User: What surface does this nanobody cover on its target, an archaeal DUF7718 domain-containing protein?

Target: MGMKEIYVKDLDLGHKRRLIKKLYKVKKSKEYPIGLKFCIQYLYQRNDEWLEIVRIDNYLHQNKPGTHIHLFNKEQVKREELTFKEAEIRAEETAEKIIGFLEGEKNGKD

Starting nanobody: QVQLVESGGGLVQAEGSLRLSCLVSGDTESIGPAGWYRQAPGKQREFVARILESGITVYADSVRGRFTISKDNSKKTLYLQMGSLQPEDTAVYYCRLIDIDDYWGQGTQVTVSS

Predicted complex (target, then binder):
């Protein structure tokens, strides 16, 4: 088969945070030149609802390859070539900054 | 491949301070995202603090302002400086390294007496 699971984890980080990591070995191609397919999702629970704060993946989106960074409440997708480990680090750091902003909003009542 | 050993626990009076250490051994060049968790008798393990690769820190509300997480990459050691300790802080404290795999230490007991 053309795809083999290397690592799939759904990690409870505590403090309303959750980290989902998926890594697959795939056949090398123009779309996957390193032969790896991955997705990192960092979730935050607000008002009993899990929000996807950051998602970083190299999945094909509208037939476009490469690594994509999707941010909470942003329609624009950023592109940056990242390894699986770099993507995990980037997702966690970016997500905590966004969560910090979101928590500041609830404290900023007029 | 990676082992975590906590130390620095013990008995301390309320309002006292304690510094926990977590030595990371094995095949790592630096401490990545890592944190401290604790479990009191009869309760679920709960988050205490986390430090990210860049040094960004996150704290549980119950410890913010009293506890400080830090790391020393040259010594491969994660720290938790605990101040203004209260009996409610009594628990087994675990360090956790979140890398490709999820690693946990064996824990160190902290007991805060009134």
């Amino acid at each position: 088969m053309g795809m083999k699971e290397i690592y799939v984890k759904d990690l409870d980080l505590g403090h309303k945070r959750r980290l989902i990591k998926k890594l697959y070995k795939v056949k090398k191609s123009k779309e996957y030149p390193i032969g790896l397919k991955f997705c990192i999702q960092y979730l935050y629970q607000r008002n009993d609802e899990w929000l996807e704060i950051v998602r970083i993946d190299n999945y094909l989106h509208q037939n476009k390859p490469g690594t994509h960074i999707h941010l909470f409440n942003k329609e624009q997708v950023k592109r940056e070539e990242l390894t699986f480990k770099e993507a995990e680090i980037r997702a966690e750091e970016t997500a905590e900054k966004i969560i910090g902003f979101l928590e500041g909003e609830k404290n900023g009542k007029d | 491949q990676v082992q975590l050993v906590e130390s620095g626990g013990g008995l301390v009076q309320a309002e006292g301070s304690l510094r926990l250490s977590c030595l990371v051994s094995g095949d790592t060049e630096s401490i990545g995202p890592a944190g401290w968790y604790r479990q009191a008798p009869g309760k679920q393990r709960e988050f205490v603090a986390r430090i990210l690769e860049s040094g960004i820190t996150v704290y549980a509300d119950s410890v913010r302002g009293r506890f400080t997480i830090s790391k020393d990459n040259s010594k491969k050691t994660l720290y938790l400086q605990m101040g203004s300790l209260q009996p409610e802080d009594t628990a087994v404290y675990y360090c956790r390294l979140i890398d490709i795999d999820d690693y946990w230490g064996q824990g160190t007991q902290v007991t805060v007496s009134s």

Advisor: It covers strands carrying the target's Y7, L11 and L13, the loop at H15, and an acidic helix bearing E92, E93 and E96. Numbering runs sequentially along each chain, without an antibody scheme. All structures and binding effects here are model predictions, so experiments might show something different.

User: What happens with E to G at position 53 and S to I at position 54, in CDR2?

Advisor: Predicted binding is greatly reduced, and the starting design stays the running best. The binder's E53 lies against the target's I89, and S54 hydrogen-bonds to the target's E93. The variant has no reliable placement. Isoleucine lacks serine's hydroxyl and glycine may loosen the loop, but their effects cannot be separated.

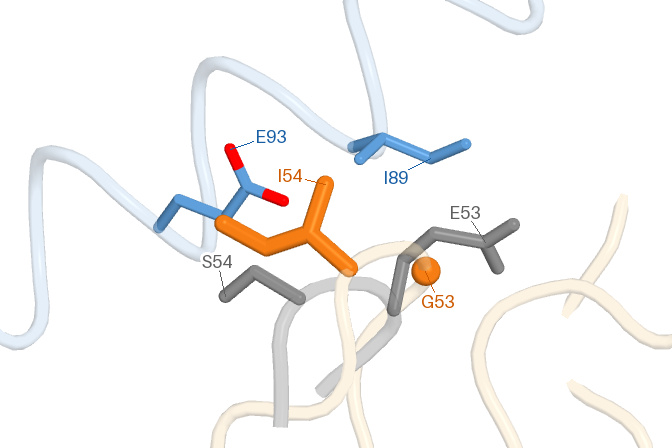
E to G at position 53 and S to I at position 54 near the target's I89 and E93, with old side chains gray, new ones orange and target residues blue. Each close-up shows one of several predicted models, with close polar atoms joined by dashes; the description keeps to bonds found in a majority of the models.

User: And I to F at position 100, in CDR3?

Advisor: This design becomes the running best, as predicted binding is improved. The binder's residue keeps its backbone hydrogen bond to the target's Y7, and the new ring rests against Y7 and the target's F84. That aromatic contact probably explains the gain.

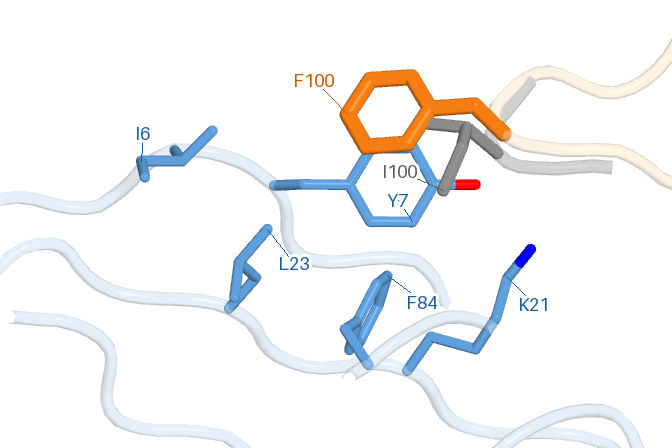
I to F at position 100, with the target's Y7, K21 and F84.

User: How about F to Q at position 100 with D to K at position 102?

Advisor: Predicted binding is reduced, so both are dropped. The binder's F100 contacts the target's Y7 and F84, and D102 meets the target's L11, whereas neither replacement holds a steady contact. The nanobody also shifts. Losing the ring may matter, though the charge reversal could contribute.

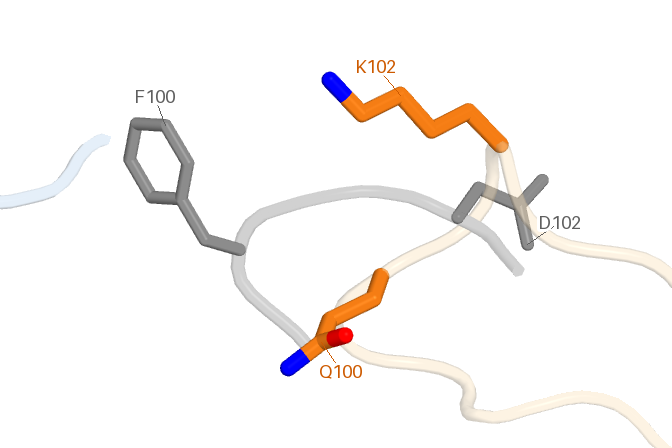
F to Q at position 100 and D to K at position 102, with the old binder laid onto the new pose and no target residue close enough to draw.

User: What does P to I at position 33, in CDR1, do?

Advisor: It leaves predicted binding sharply reduced and is not kept. The binder's P33 sits against the target's E92, and with isoleucine no dependable pose emerges. In this arrangement, proline's compact, rigid ring may help the loop fit.

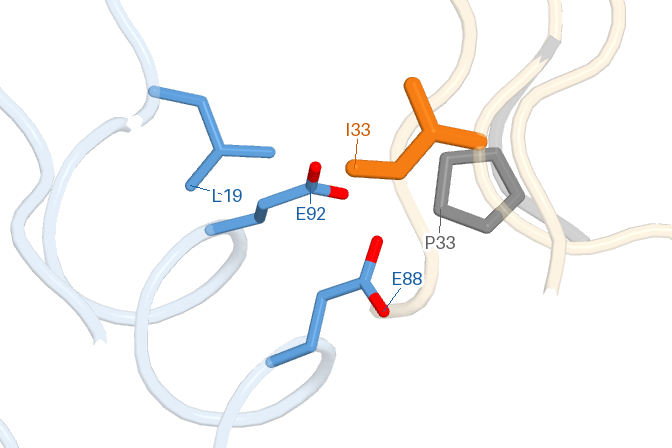
P to I at position 33, laid onto the earlier pose beside the target's L19, E88 and E92.

User: What about E to D at position 53 with D to N at position 101?

Advisor: Predicted binding is essentially unchanged, and the running best stands. The shorter acid still reaches the target's I89. The binder's D101, in CDR3, only grazes the target's Y7 and K9, and asparagine grazes Y7, so little changes at the interface.

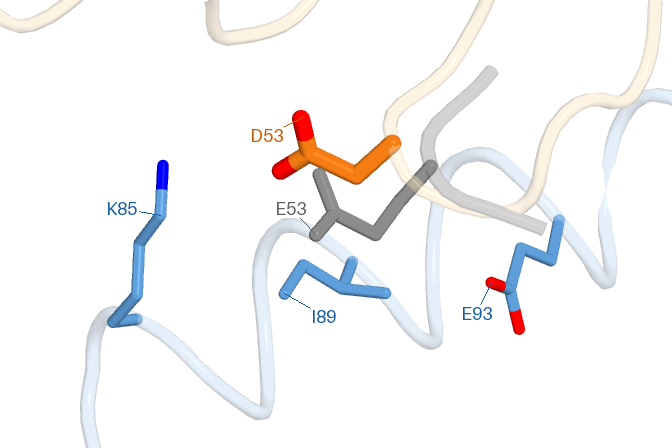
E to D at position 53, near the target's K85, I89 and E93.

User: And R to M at position 96, at the base of CDR3?

Advisor: The design is set aside, with predicted binding greatly reduced. The binder's R96 hydrogen-bonds to the backbone of the target's D12. Methionine cannot donate that bond, and the variant's placement is uncertain, so the cause remains open.

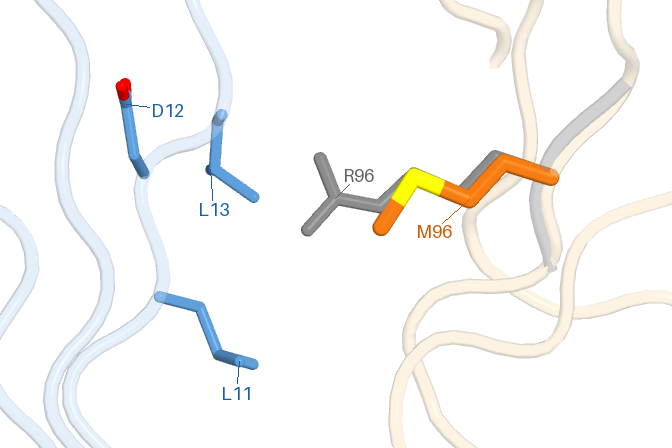
R to M at position 96, laid onto the earlier pose near the target's L11, D12 and L13.

User: How does R to N at position 96 fare with D to N at position 101?

Advisor: Predicted binding is improved, making this the running best. Neither asparagine contacts the target steadily, so the bond to the target's D12 from position 96 is dispensable here.

The nanobody shifts instead. Its Y37 leaves the target's L13, and its R50 trades a hydrogen bond to the target's Y42 for one to the L13 backbone. Its L52 now meets Y42, and its E53 forms a salt bridge with the target's K85. This rearrangement may help, but a partly similar shift accompanies the design with Q100 and K102, so it is an incomplete explanation.

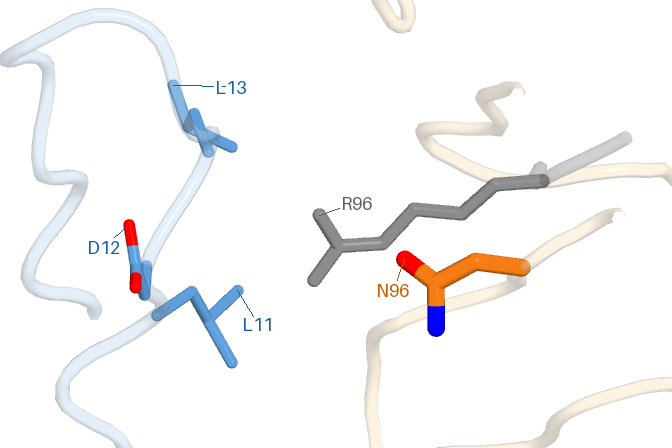
R to N at position 96, with the target's L11, D12 and L13.

User: What comes of I to R at position 56, in CDR2, with F to L at position 100?

Advisor: Predicted binding is greatly reduced, and neither is retained. Arginine lies against the target's E93 and E96 as isoleucine does, gaining no salt bridge despite its charge. In the shifted pose, the binder's F100 contacts the target's Y7 and hydrogen-bonds through its backbone to the target's K9. Leucine keeps only that bond. The missing ring is a plausible cause, though arginine may share responsibility.

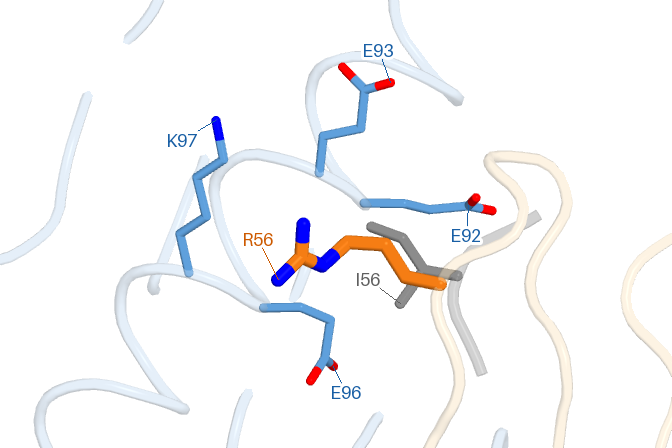
I to R at position 56, beside the target's E92, E93, E96 and K97.

User: And P to I at position 33 together with V to I at position 58, in CDR2?

Advisor: With this pair, predicted binding is improved, and both join the running best. The binder's I58 keeps valine's contacts with the target's H15 and R17 and extends to E96, perhaps filling the space better. P33 now rests on the target's L13, whereas I33 only brushes that area, and the binder's L52 gains contact with L13. Isoleucine at position 33 fares differently than before, possibly because of the shifted pose or its partner change.

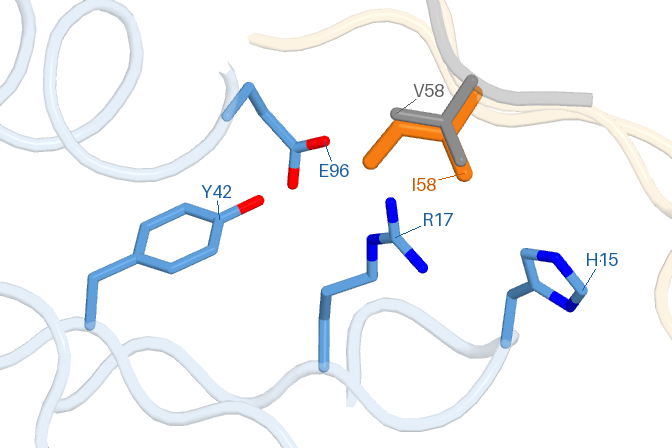
V to I at position 58, among the target's H15, R17, Y42 and E96.

User: What about I to S at position 56?

Advisor: The running best stays, since predicted binding is about the same. Serine largely gives up isoleucine's contact with the target's E93 and E96, while the binder's S54 gains contact with E93. Bulk seems unnecessary here.

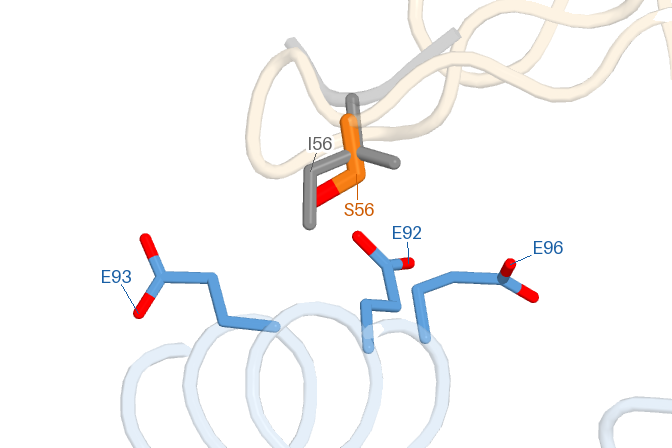
I to S at position 56, near the target's E92, E93 and E96.

User: And I to L at position 56?

Advisor: Predicted binding is effectively unchanged, so isoleucine remains. Leucine is similar in size and meets the same target residues, E93 and E96.

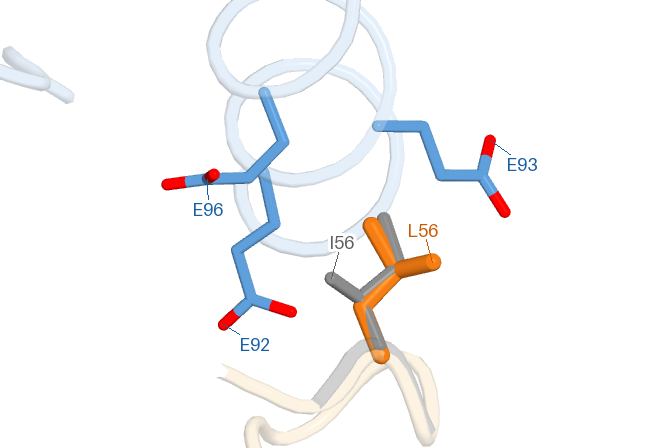
I to L at position 56, with the target's E92, E93 and E96.

User: How does the design with L to N at position 52 and S to K at position 54 do?

Advisor: Its predicted binding is severely reduced, and it is discarded. The binder's L52 nestles among the target's L13, Y42 and E92, while S54 hydrogen-bonds to E92 through both backbone and side chain. The variant finds no convincing pose. Asparagine may be too polar for that patch, or lysine too long to replace serine, even beside an acid.

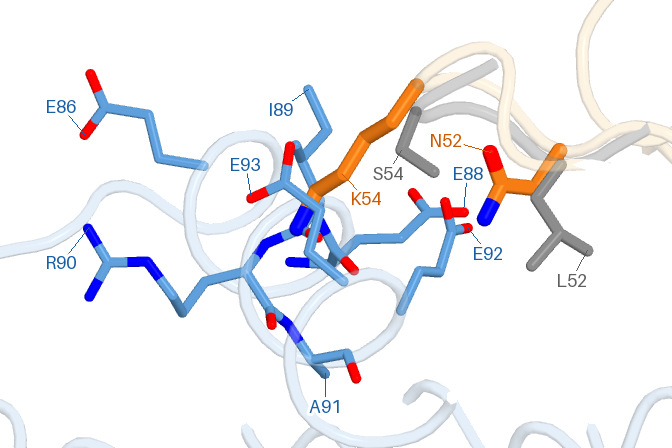
L to N at position 52 and S to K at position 54, laid onto the earlier pose near the target's E88, I89, E92 and E93.

User: What follows from I to L at position 33 with S to G at position 54?

Advisor: Predicted binding is greatly reduced, so the running best holds. Leucine skims the same target residues as isoleucine. Glycine keeps the backbone bond to the target's E92 but loses serine's side-chain bond and its contact with the target's I89. The binder's D99 also loses a hydrogen bond to the target's Y7 and a salt bridge to its K21. The missing hydroxyl is a reasonable suspect, though it is not tested alone.

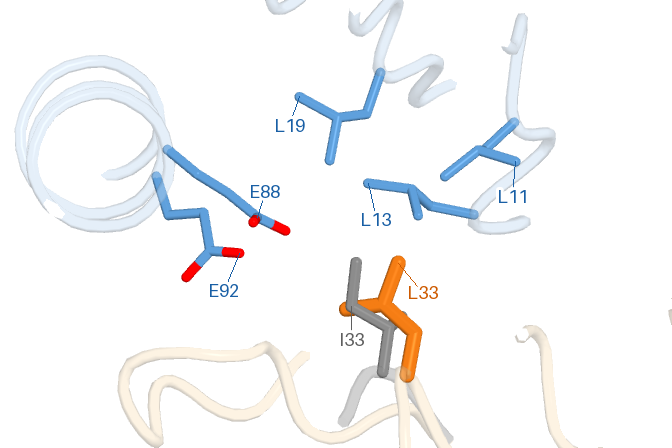
I to L at position 33, near the target's L11, L13, L19, E88 and E92.

User: And I to E at position 58 with D to M at position 99, in CDR3?

Advisor: Neither carries forward, because predicted binding is strongly reduced. The binder's I58 contacts the target's H15, R17 and E96, and D99 bonds to the target's Y7 and K21. The variant cannot be placed with confidence. Glutamate might be repelled by E96, and methionine cannot form the salt bridge.

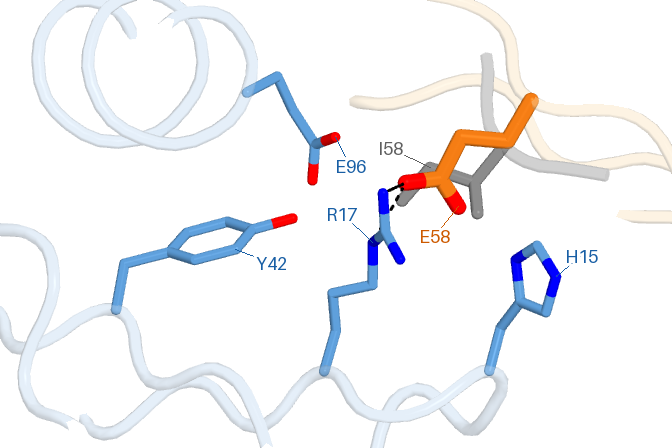
I to E at position 58, with the target's H15, R17, Y42 and E96.

User: What about R to P at position 50, in CDR2, with I to M at position 98, in CDR3?

Advisor: Predicted binding is greatly reduced, and both are dropped. The binder's R50 hydrogen-bonds to the backbone of the target's D12 and L13, while I98 only grazes that stretch. No trustworthy pose remains. Proline is the likelier cause, since it cannot donate those bonds and may distort the nanobody's strand.

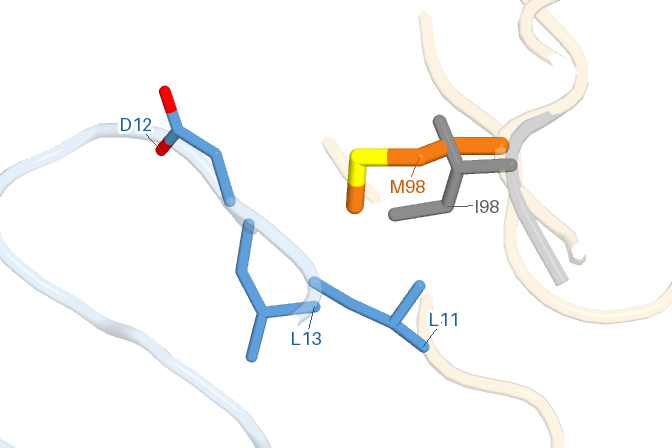
I to M at position 98, laid onto the earlier pose near the target's L11, D12 and L13.

User: And E to M at position 53?

Advisor: Predicted binding is roughly unchanged, so glutamate stays. Methionine loses the salt bridge to the target's K85 but also the like charge beside its E88. It contacts the target's E88 and I89 and keeps the backbone bond to E92. These effects may offset each other.

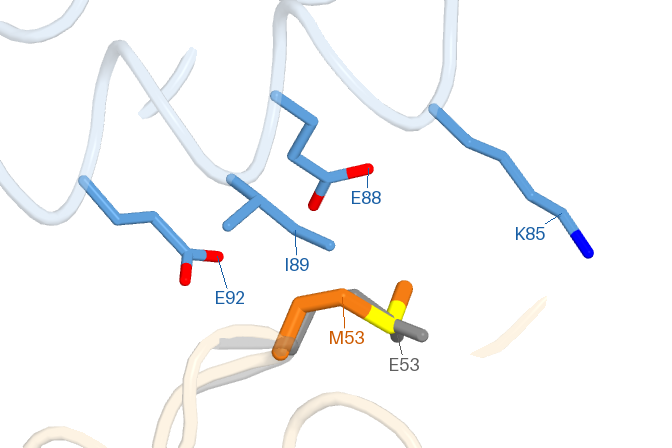
E to M at position 53, with the target's K85, E88, I89 and E92.

User: Which design is best overall, and what does this target want?

Advisor: The best carries I33, I58, N96, F100 and N101. Its predicted binding is greatly improved over the start, with a confidently modelled interface.

Final nanobody: QVQLVESGGGLVQAEGSLRLSCLVSGDTESIGIAGWYRQAPGKQREFVARILESGITIYADSVRGRFTISKDNSKKTLYLQMGSLQPEDTAVYYCNLIDFNDYWGQGTQVTVSS

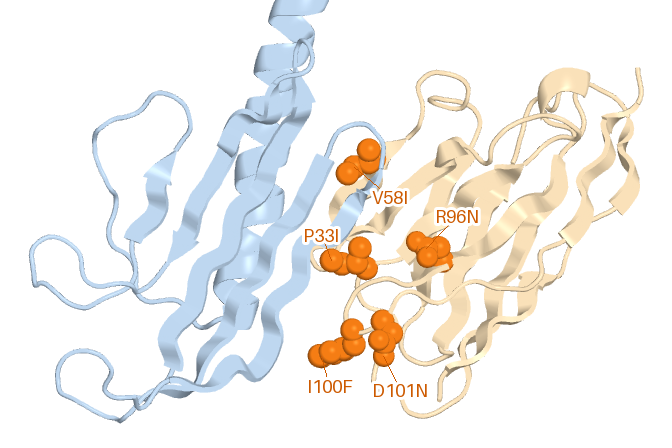
The whole final complex, with the target pale blue, the binder pale orange and the side chains that differ from the start as orange spheres.

The predictions favor an aromatic ring at binder position 100 against the target's Y7, the gain most clearly tied to a single change. The rest is inferred largely from paired changes and contacts. Along the target's strands, the predictions favor binder R50 bonding to the backbone of D12 and L13, and an acid at position 99 facing K21. Toward the helix, they favor a hydrophobic residue at position 52, a small hydroxyl at 54 bonding to the target's E92, and a branched nonpolar residue at 58. The binder's F47 and Y59 also hold the target's H15 loop, but are never varied.

Binder positions 53 and 56 tolerate some variety, while the outcomes at 33 and 96 depend on the replacement or its context. The predictions argue against removing the ring at 100, the hydroxyl at 54 or the arginine at 50, and against assuming that added positive charge will suit the acidic helix.